# Mutations in a minibinder against a DeoC/LacD family aldolase

A glutamate near the end of a helix stood out at the binding site of the target, a DeoC/LacD family aldolase from Corynebacterium camporealensis. The starting design, a 74-residue minibinder, surrounded it with polar and hydrophobic side chains. All structures here were predicted, and every binding outcome was computed from them rather than measured.

Target sequence, possibly a single domain: MLNLLLADAPTITQRANGAEVLVAPTYISAAAAAGATRIVTVAGYPTGRHHSLIKASEARLAVQMGADEVWVSVDDTIDDANHLLADLVTIREACPNPAKLGLLYTEAALKPAEQAGFDVIITQPGEESPETELHTVEFPDGA

Starting binder: HRRRSLPEARRSVERFFAAMDAYVASNGGEMSAEDRATEIWFIELMIERLEELDEPEAEELLRLLRERLRELRQ

The two are predicted to dock like this:
Amino acid sequence: MLNLLLADAPTITQRANGAEVLVAPTYISAAAAAGATRIVTVAGYPTGRHHSLIKASEARLAVQMGADEVWVSVDDTIDDANHLLADLVTIREACPNPAKLGLLYTEAALKPAEQAGFDVIITQPGEESPETELHTVEFPDGA
Amino acid sequence: HRRRSLPEARRSVERFFAAMDAYVASNGGEMSAEDRATEIWFIELMIERLEELDEPEAEELLRLLRERLRELRQ
């Protein structure tokens, strides 16, 4: 997977063809037009400090524009499992099938993400793999 | 787009309300303006999805969602 999250449109056009890519939500159409084979984006990244309806709207629009998978950030200062579950269920329900949802890992949000029906856990480089039945992937290094 | 099934939608509604109600109760029993806005947005989303299913079995869940929406807007 190519990390094009901070890339501009010319770079996406040059590099996304035939590749699986991570792009900013505003560049999904550019990645699709460039011939990306799979498009992953983010919602609420990096801080997750956005209202649930805003992150849900970002994720929903991303899927509508052609994203195959959306990686969601949560506020890492929140440890209330019910608050996190309500947030993640809202985002899960906003995304039409067959879109996959990933949690940008926090310990507090792992069980809420499983309960909300998320598909993937994304860890940072060097982070210990969490105990989960979900598919775990490492956040791709920058270009 | 693929349609969501009615059992999946019912489970999501149940999980959301159980979580939100428990959170509000633990937070002094009063819903913040932000929590209210999120719940309204979620209810409207679920009504849209259930209406797209166009199944008679969804009518009970639709009534519950619309009732909750009316309470939140008052």
């Amino acid at each position: 997977m190519l990390n094009l999250l901070l890339a501009d449109a010319p770079t996406i056009t040059q590099r996304a063809n035939g590749a699986e890519v991570l792009v900013a939500p505003t560049y999904i159409s550019a990645a699709a037009a460039a011939g990306a084979t799979r498009i992953v984006t983010v919602a609420g990244y990096p801080t997750g400090r956005h209202h649930s309806l805003i992150k849900a709207s970002e994720a929903r629009l991303a899927v509508q524009m052609g994203a195959d998978e959306v990686w969601v950030s949560v506020d890492d200062t929140i440890d209330d499992a019910n608050h996190l579950l309500a947030d993640l269920v809202t985002i899960r329900e906003a995304c039409p099938n067959p879109a996959k949802l990933g949690l940008l890992y926090t310990e507090a949000a792992l069980k809420p993400a499983e309960q909300a029906g998320f598909d993937v856990i994304i860890t940072q480089p060097g982070e210990e793999s969490p105990e989960t039945e979900l598919h775990t992937v490492e956040f791709p290094d920058g270009a | 787009h693929r349609r969501r099934s009615l059992p999946e939608a019912r489970r999501s509604v149940e999980r959301f309300f159980a979580a939100m109600d428990a959170y509000v109760a633990s937070n002094g029993g009063e819903m913040s303006a932000e929590d209210r806005a999120t719940e309204i947005w979620f209810i409207e989303l679920m009504i849209e999805r259930l209406e797209e299913l166009d199944e008679p079995e969804a009518e009970e869940l639709l009534r519950l969602l619309r009732e909750r929406l009316r309470e939140l807007r008052q």

That glutamate, target Glu93, formed a salt bridge with binder Arg4 and a hydrogen bond with binder Ser12. The binder's first helix lay along target Asp80 to Val89, while its second reached across to target His51 through Arg60. Each step mutated the incumbent, the best binder up to that point, and was compared with it.

Step 1. With Glu30→Arg + Leu45→Met, the modelled interface improved. Loop position 30 had no stable contact with the target before or after. On the second helix, Met45 rested against target Glu93 and Ala94, as the leucine had, and binder Asp35 gained a hydrogen bond to target His83. The flexible methionine may have fitted this surface more closely, although the mutations were not tested separately. Both were carried forward.

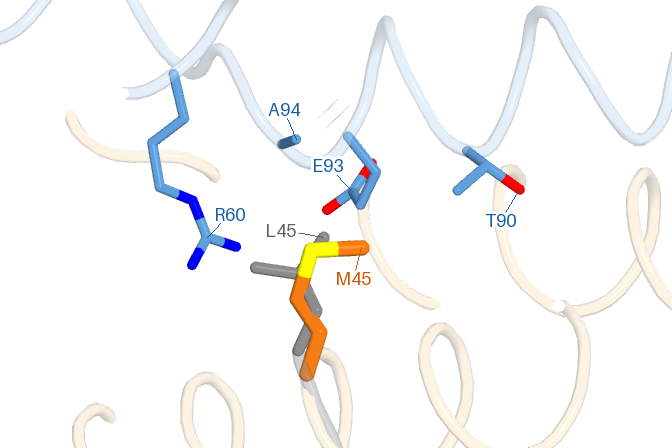
Leu45→Met beside target Arg60, Thr90, Glu93 and Ala94, with the old side chain in gray, the new one in orange and target residues in blue. Dashes in these pictures mark polar contacts in a single prediction; some don't hold up in repeat predictions, and the text doesn't count them.

Step 2. Arg3→Glu + Asp35→Glu was predicted to weaken binding greatly. In the N-terminal loop, Glu3 grazed target Asn97, whereas the arginine had lacked a consistent partner. On the second helix, Glu35 lost the aspartate's hydrogen bond to target His83, perhaps because the longer side chain misplaced the carboxylate. The charge reversal at position 3 may also have mattered near an acidic site. Neither mutation was kept.

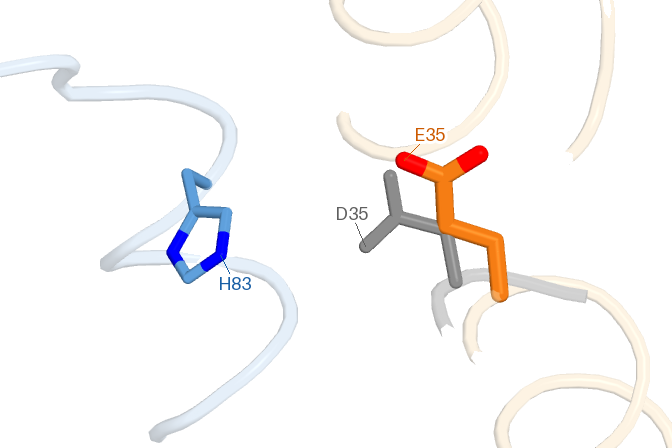
Asp35→Glu near target His83.

Step 3. Tyr23→Thr + Thr38→Asn + Trp41→Tyr left the prediction essentially unchanged. On the first helix, Tyr23 had lain against target Asp80 and His83, which the short threonine only brushed. On the second, Asn38 stayed against target Ser52 and added a hydrogen bond to the backbone of Leu53. Tyr41 retained the tryptophan's packing on target Leu53, Ala56 and Thr90, gave up Ala94 and hydrogen-bonded to Ser57. Binder Phe16 lost target Val89, and binder Asp35 lost its bond to His83. Gains and losses may have cancelled, and the incumbent stood.

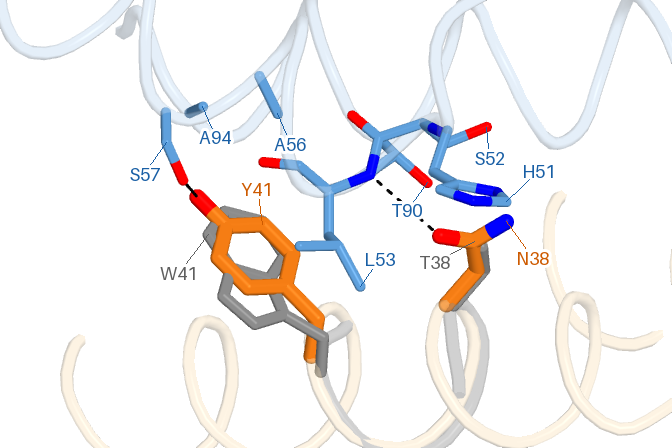
Trp41→Tyr and Thr38→Asn among target residues including Ser52, Leu53, Ala56, Ser57 and Thr90.

Step 4. Phe16→Leu + Ala19→Lys + Ala22→Lys came out far behind in the prediction and was discarded. The variant could not be placed on the target with confidence, so only the old contacts were informative. Along the first helix, Phe16 had packed against target Ala86 and Val89, Ala19 against Asn82 and Leu85, and Ala22 against Asn82. Alanines in contact imply closely approaching helices, which probably left little room for lysines.

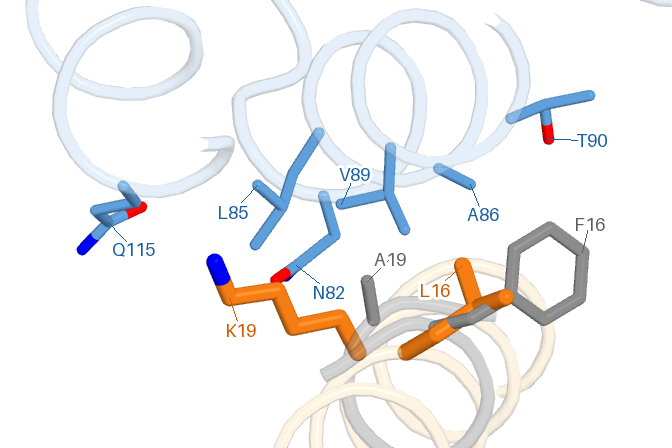
Phe16→Leu and Ala19→Lys, overlaid on the incumbent's pose, near target Asn82, Leu85, Ala86 and Val89.

Step 5. The modelled interface deteriorated sharply with Ala22→Arg + Glu34→Asp. Arg22 still lay against target Asn82. On the second helix, Asp34 preserved the glutamate's contact with target His51 and even added a hydrogen bond to it. These contacts did not account for the outcome, and the incumbent was retained.

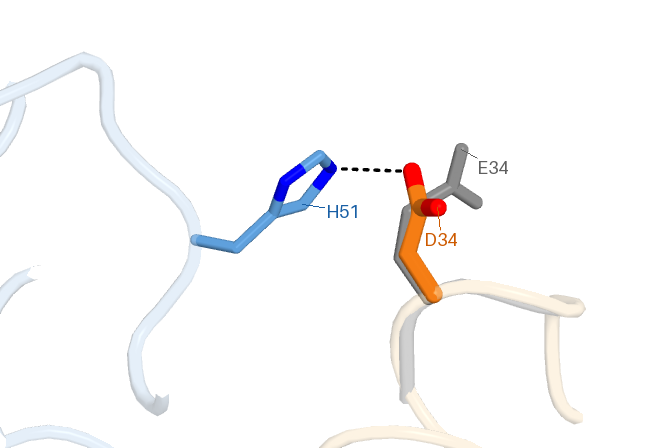
Glu34→Asp next to target His51.

Step 6. Arg4→Ile + Met20→Leu + Ala22→Asn was predicted to weaken binding severely. No reliable binding geometry emerged. From the N-terminal loop, Arg4 had paired with target Glu93 and hydrogen-bonded to the backbone of Arg92, despite that residue's like charge. Isoleucine can do neither, a plausible cause of the decline. However, Met20, which had skimmed target Ala86, and Ala22, against Asn82, changed at the same time. All three mutations were dropped.

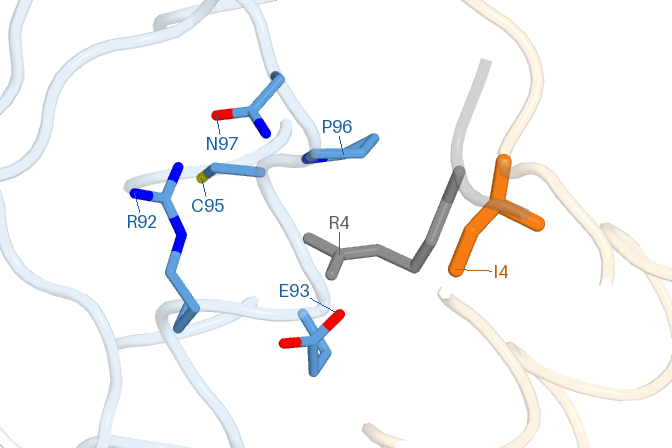
Arg4→Ile beside target Arg92, Glu93, Cys95, Pro96 and Asn97.

Step 7. Glu34→Asp + Met46→Gln fell far behind the incumbent in the prediction and was set aside. The binder's position on the target became uncertain. Glu34 had rested on target His51, and Met46, farther along the second helix, on Glu93. A polar amide may have been a poor substitute for methionine packing. Aspartate at position 34 had now appeared in two large declines, suggesting that side-chain length mattered there, although it was never tested alone.

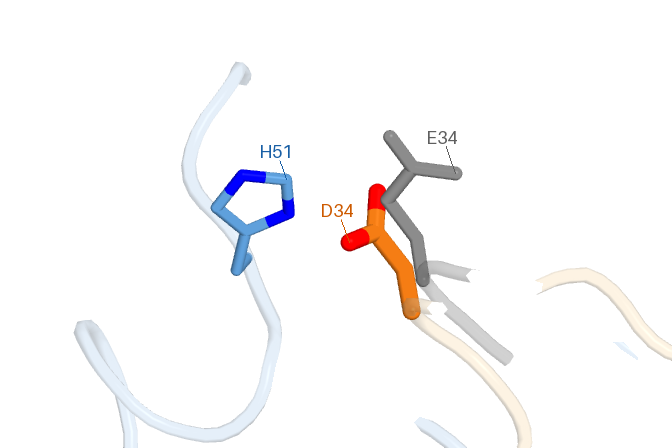
Glu34→Asp and target His51.

Step 8. With Arg2→His + Tyr23→Gln + Glu34→Gln, the modelled interface deteriorated. His2 settled against target Asn97, which the arginine had only brushed. Gln23 kept target His83 but exchanged Asp80 for Asn82, and Gln34 added a hydrogen bond to His51. Elsewhere, binder Asp35 lost its bond to target His83, and binder Thr38 lost contact with Ser52. The second helix may have become less well seated at this end. The incumbent remained.

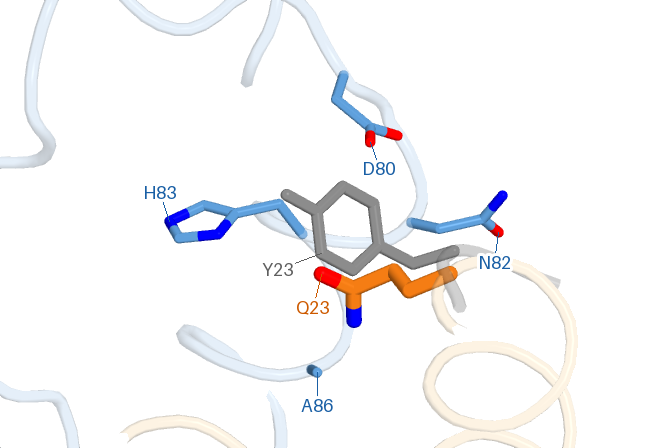
Tyr23→Gln near target Asp80, Asn82, His83 and Ala86.

Step 9. Phe16→Ile + Ala19→Lys was predicted to weaken binding greatly and was not adopted. As in step 4, the complex could not be modelled confidently, this time with Ala22 intact. The pair of changes in the middle of the first helix was therefore sufficient. Isoleucine may have covered target Ala86 and Val89 less well than the aromatic ring, or lysine may have crowded Asn82 and Leu85.

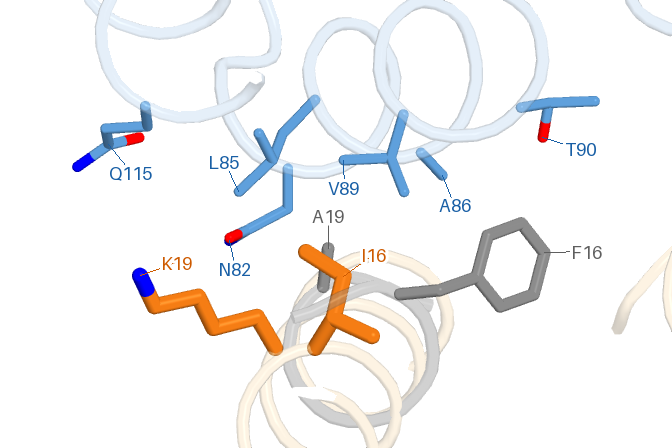
Phe16→Ile and Ala19→Lys, superimposed on the incumbent's pose, with target Asn82, Leu85, Ala86 and Val89.

Step 10. Arg2→Tyr + Met20→Thr came out far behind in the prediction. Tyr2 lost the arginine's marginal contact with target Asn97, while Thr20 touched Ala86 as lightly as the methionine had. The bond from binder Asp35 to target His83 disappeared, but it had also done so in step 3 without a net penalty. The contacts thus explained little. Threonine, a weak helix former, may have disturbed the first helix. The incumbent was unchanged.

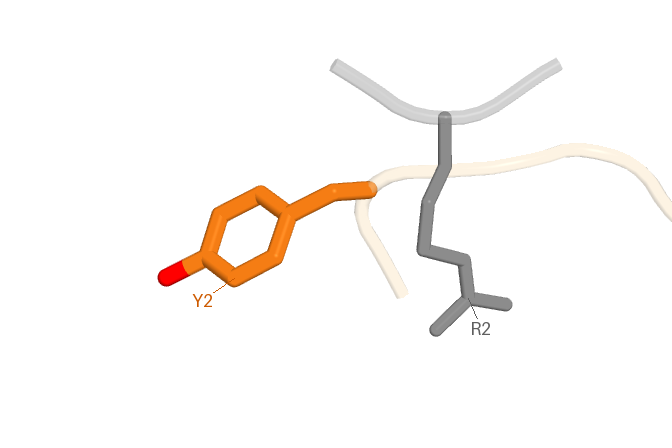
Arg2→Tyr, with the old binder laid onto the new pose and no target residue close enough to be drawn.

Step 11. His1→Ser + Thr38→Lys + Trp41→Phe was predicted to strengthen binding. Thr38 had packed against target Ser52, whereas Lys38 formed a salt bridge with Asp87 and a hydrogen bond with His83, a partner that binder Asp35 gave up. Phe41 kept target Leu53, Ala56 and Thr90 but not Ala94. At the N-terminus, packing on target Pro98 gave way to a faint contact with Asn97. Binder Ala19 and Met20 settled onto target Ala86, Glu34 switched from packing to hydrogen bonding with target His51, and Phe16 lost target Val89. The new charge pair was an attractive explanation, though not an isolated one. All three mutations entered the incumbent.

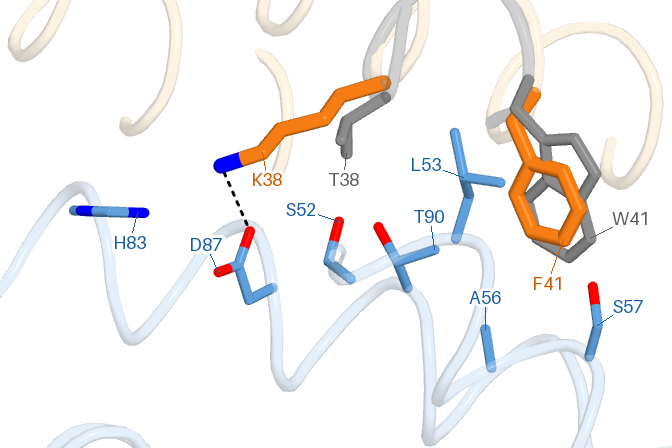
Trp41→Phe and Thr38→Lys among target Ser52, Leu53, Ala56, His83, Asp87 and Thr90.

Step 12. Under Ala22→Leu + Phe42→Trp + Met46→Ile, the modelled interface deteriorated drastically. The variant had no dependable placement. Phe42 had sat against target Val89, Thr90 and Glu93, with Met46 also on Glu93 and Ala22 on Asn82. A larger ring and a β-branched neighbor may have overfilled the center of the interface, and position 22 again received added bulk. None of the mutations was retained.

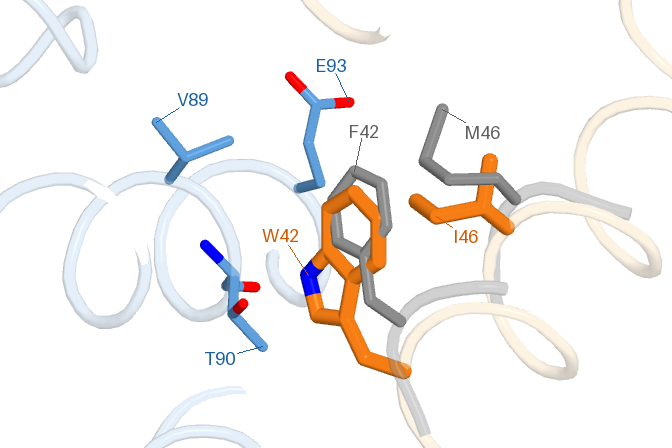
Phe42→Trp and Met46→Ile, overlaid on the incumbent's pose, beside target Val89, Thr90 and Glu93.

Step 13. Ala19→Arg + Glu48→Leu was predicted to weaken binding greatly, and the incumbent stayed. The modelled arrangement was again unreliable. Ala19 had nestled among target Asn82, Leu85 and Ala86, where arginine probably fitted no better than lysine. On the second helix, leucine also removed the charge with which Glu48 had formed a salt bridge to target Arg60.

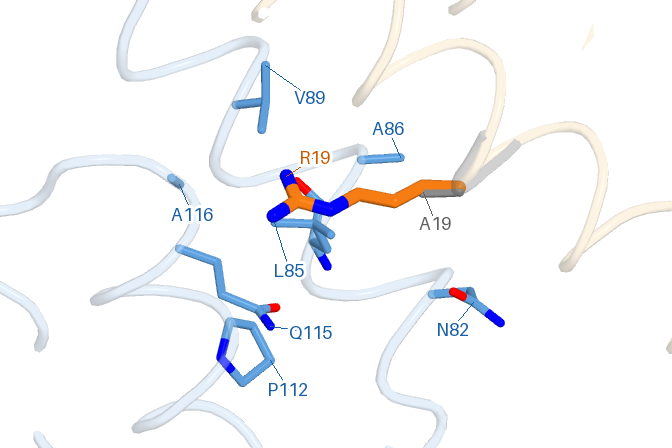
Ala19→Arg, superimposed on the incumbent's pose, near target Asn82, Leu85, Ala86 and Gln115.

Step 14. Phe16→Leu + Phe41→Met came out far behind in the prediction and was rejected. No trustworthy complex was obtained. Phe16 had covered target Ala86, and Phe41 the patch formed by Leu53, Ala56 and Thr90. Both replacements were hydrophobic, which suggested that the breadth and rigidity of a ring mattered at one or both positions.

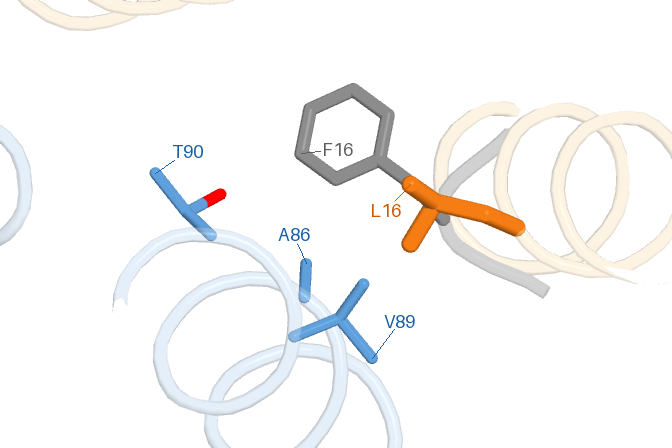
Phe16→Leu, laid onto the incumbent's pose, with target Ala86, Val89 and Thr90.

Step 15. The modelled interface improved with Ala9→Thr + Ala22→Gly. Position 9, on the first helix, had no lasting target contact in either form, and Gly22 only grazed target Asn82, against which the alanine had packed. The gains lay elsewhere: binder Ser26 hydrogen-bonded to target Asp80, and binder Arg4 to the backbone of target Arg92 and Cys95. Removing the methyl group may have let the helix settle closer, consistent with the poor showing of every variant with a larger residue at position 22. A contribution from Thr9 could not be excluded. Both mutations were carried forward.

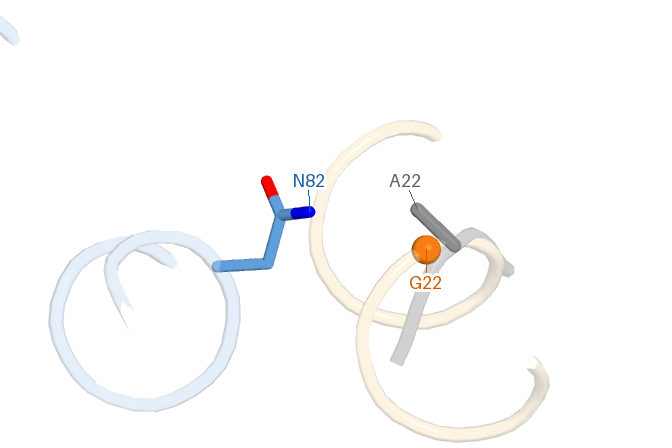
Ala22→Gly next to target Asn82.

Step 16. Arg3→Pro + Ser5→Thr made no appreciable difference to the modelled interface. Neither loop position engaged the target consistently before or after, which probably explained the tolerance despite their flanking Arg4. The incumbent was kept.

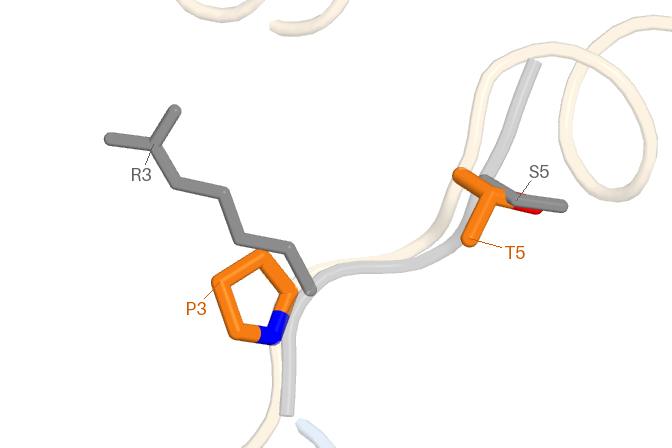
Arg3→Pro and Ser5→Thr, with no target residue near enough to be drawn.

The best design overall was that of step 15, which carried His1→Ser + Ala9→Thr + Ala22→Gly + Glu30→Arg + Thr38→Lys + Trp41→Phe + Leu45→Met. It came out far ahead of the starting design in the prediction, with a confidently modelled interface.

Final binder: SRRRSLPETRRSVERFFAAMDGYVASNGGRMSAEDRAKEIFFIEMMIERLEELDEPEAEELLRLLRERLRELRQ

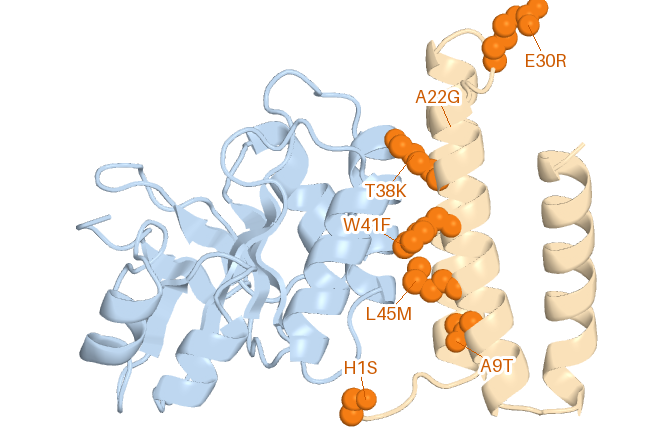
The whole final complex, with the target in pale blue, the binder in pale orange and side chains that differ from the start as orange spheres.

The predictions favored a binder that enclosed target Glu93, with Arg4 and Arg49 supplying salt bridges, Ser12 a hydrogen bond, and Phe42, Met45 and Met46 the packing. They also favored aromatic rings at binder position 16, over target Ala86, and position 41, over target Leu53, Ala56 and Thr90. Small residues suited positions 19 and 22, facing target Asn82 and its neighbors. Around the edge, binder Lys38 paired with target Asp87 and His83, binder Glu34 with His51, and binder Ser26 with Asp80, while binder Arg15 lay across target Leu85, Val89 and Gln115.

The predictions disfavored variants with added bulk at positions 19, 22 or 42, aliphatic replacements for the rings, a shortened Glu34, or the loss of Arg4, Met20, Met46 or Glu48. Because every step combined mutations, these preferences remained inferences, best supported where they recurred, at positions 16, 19 and 22.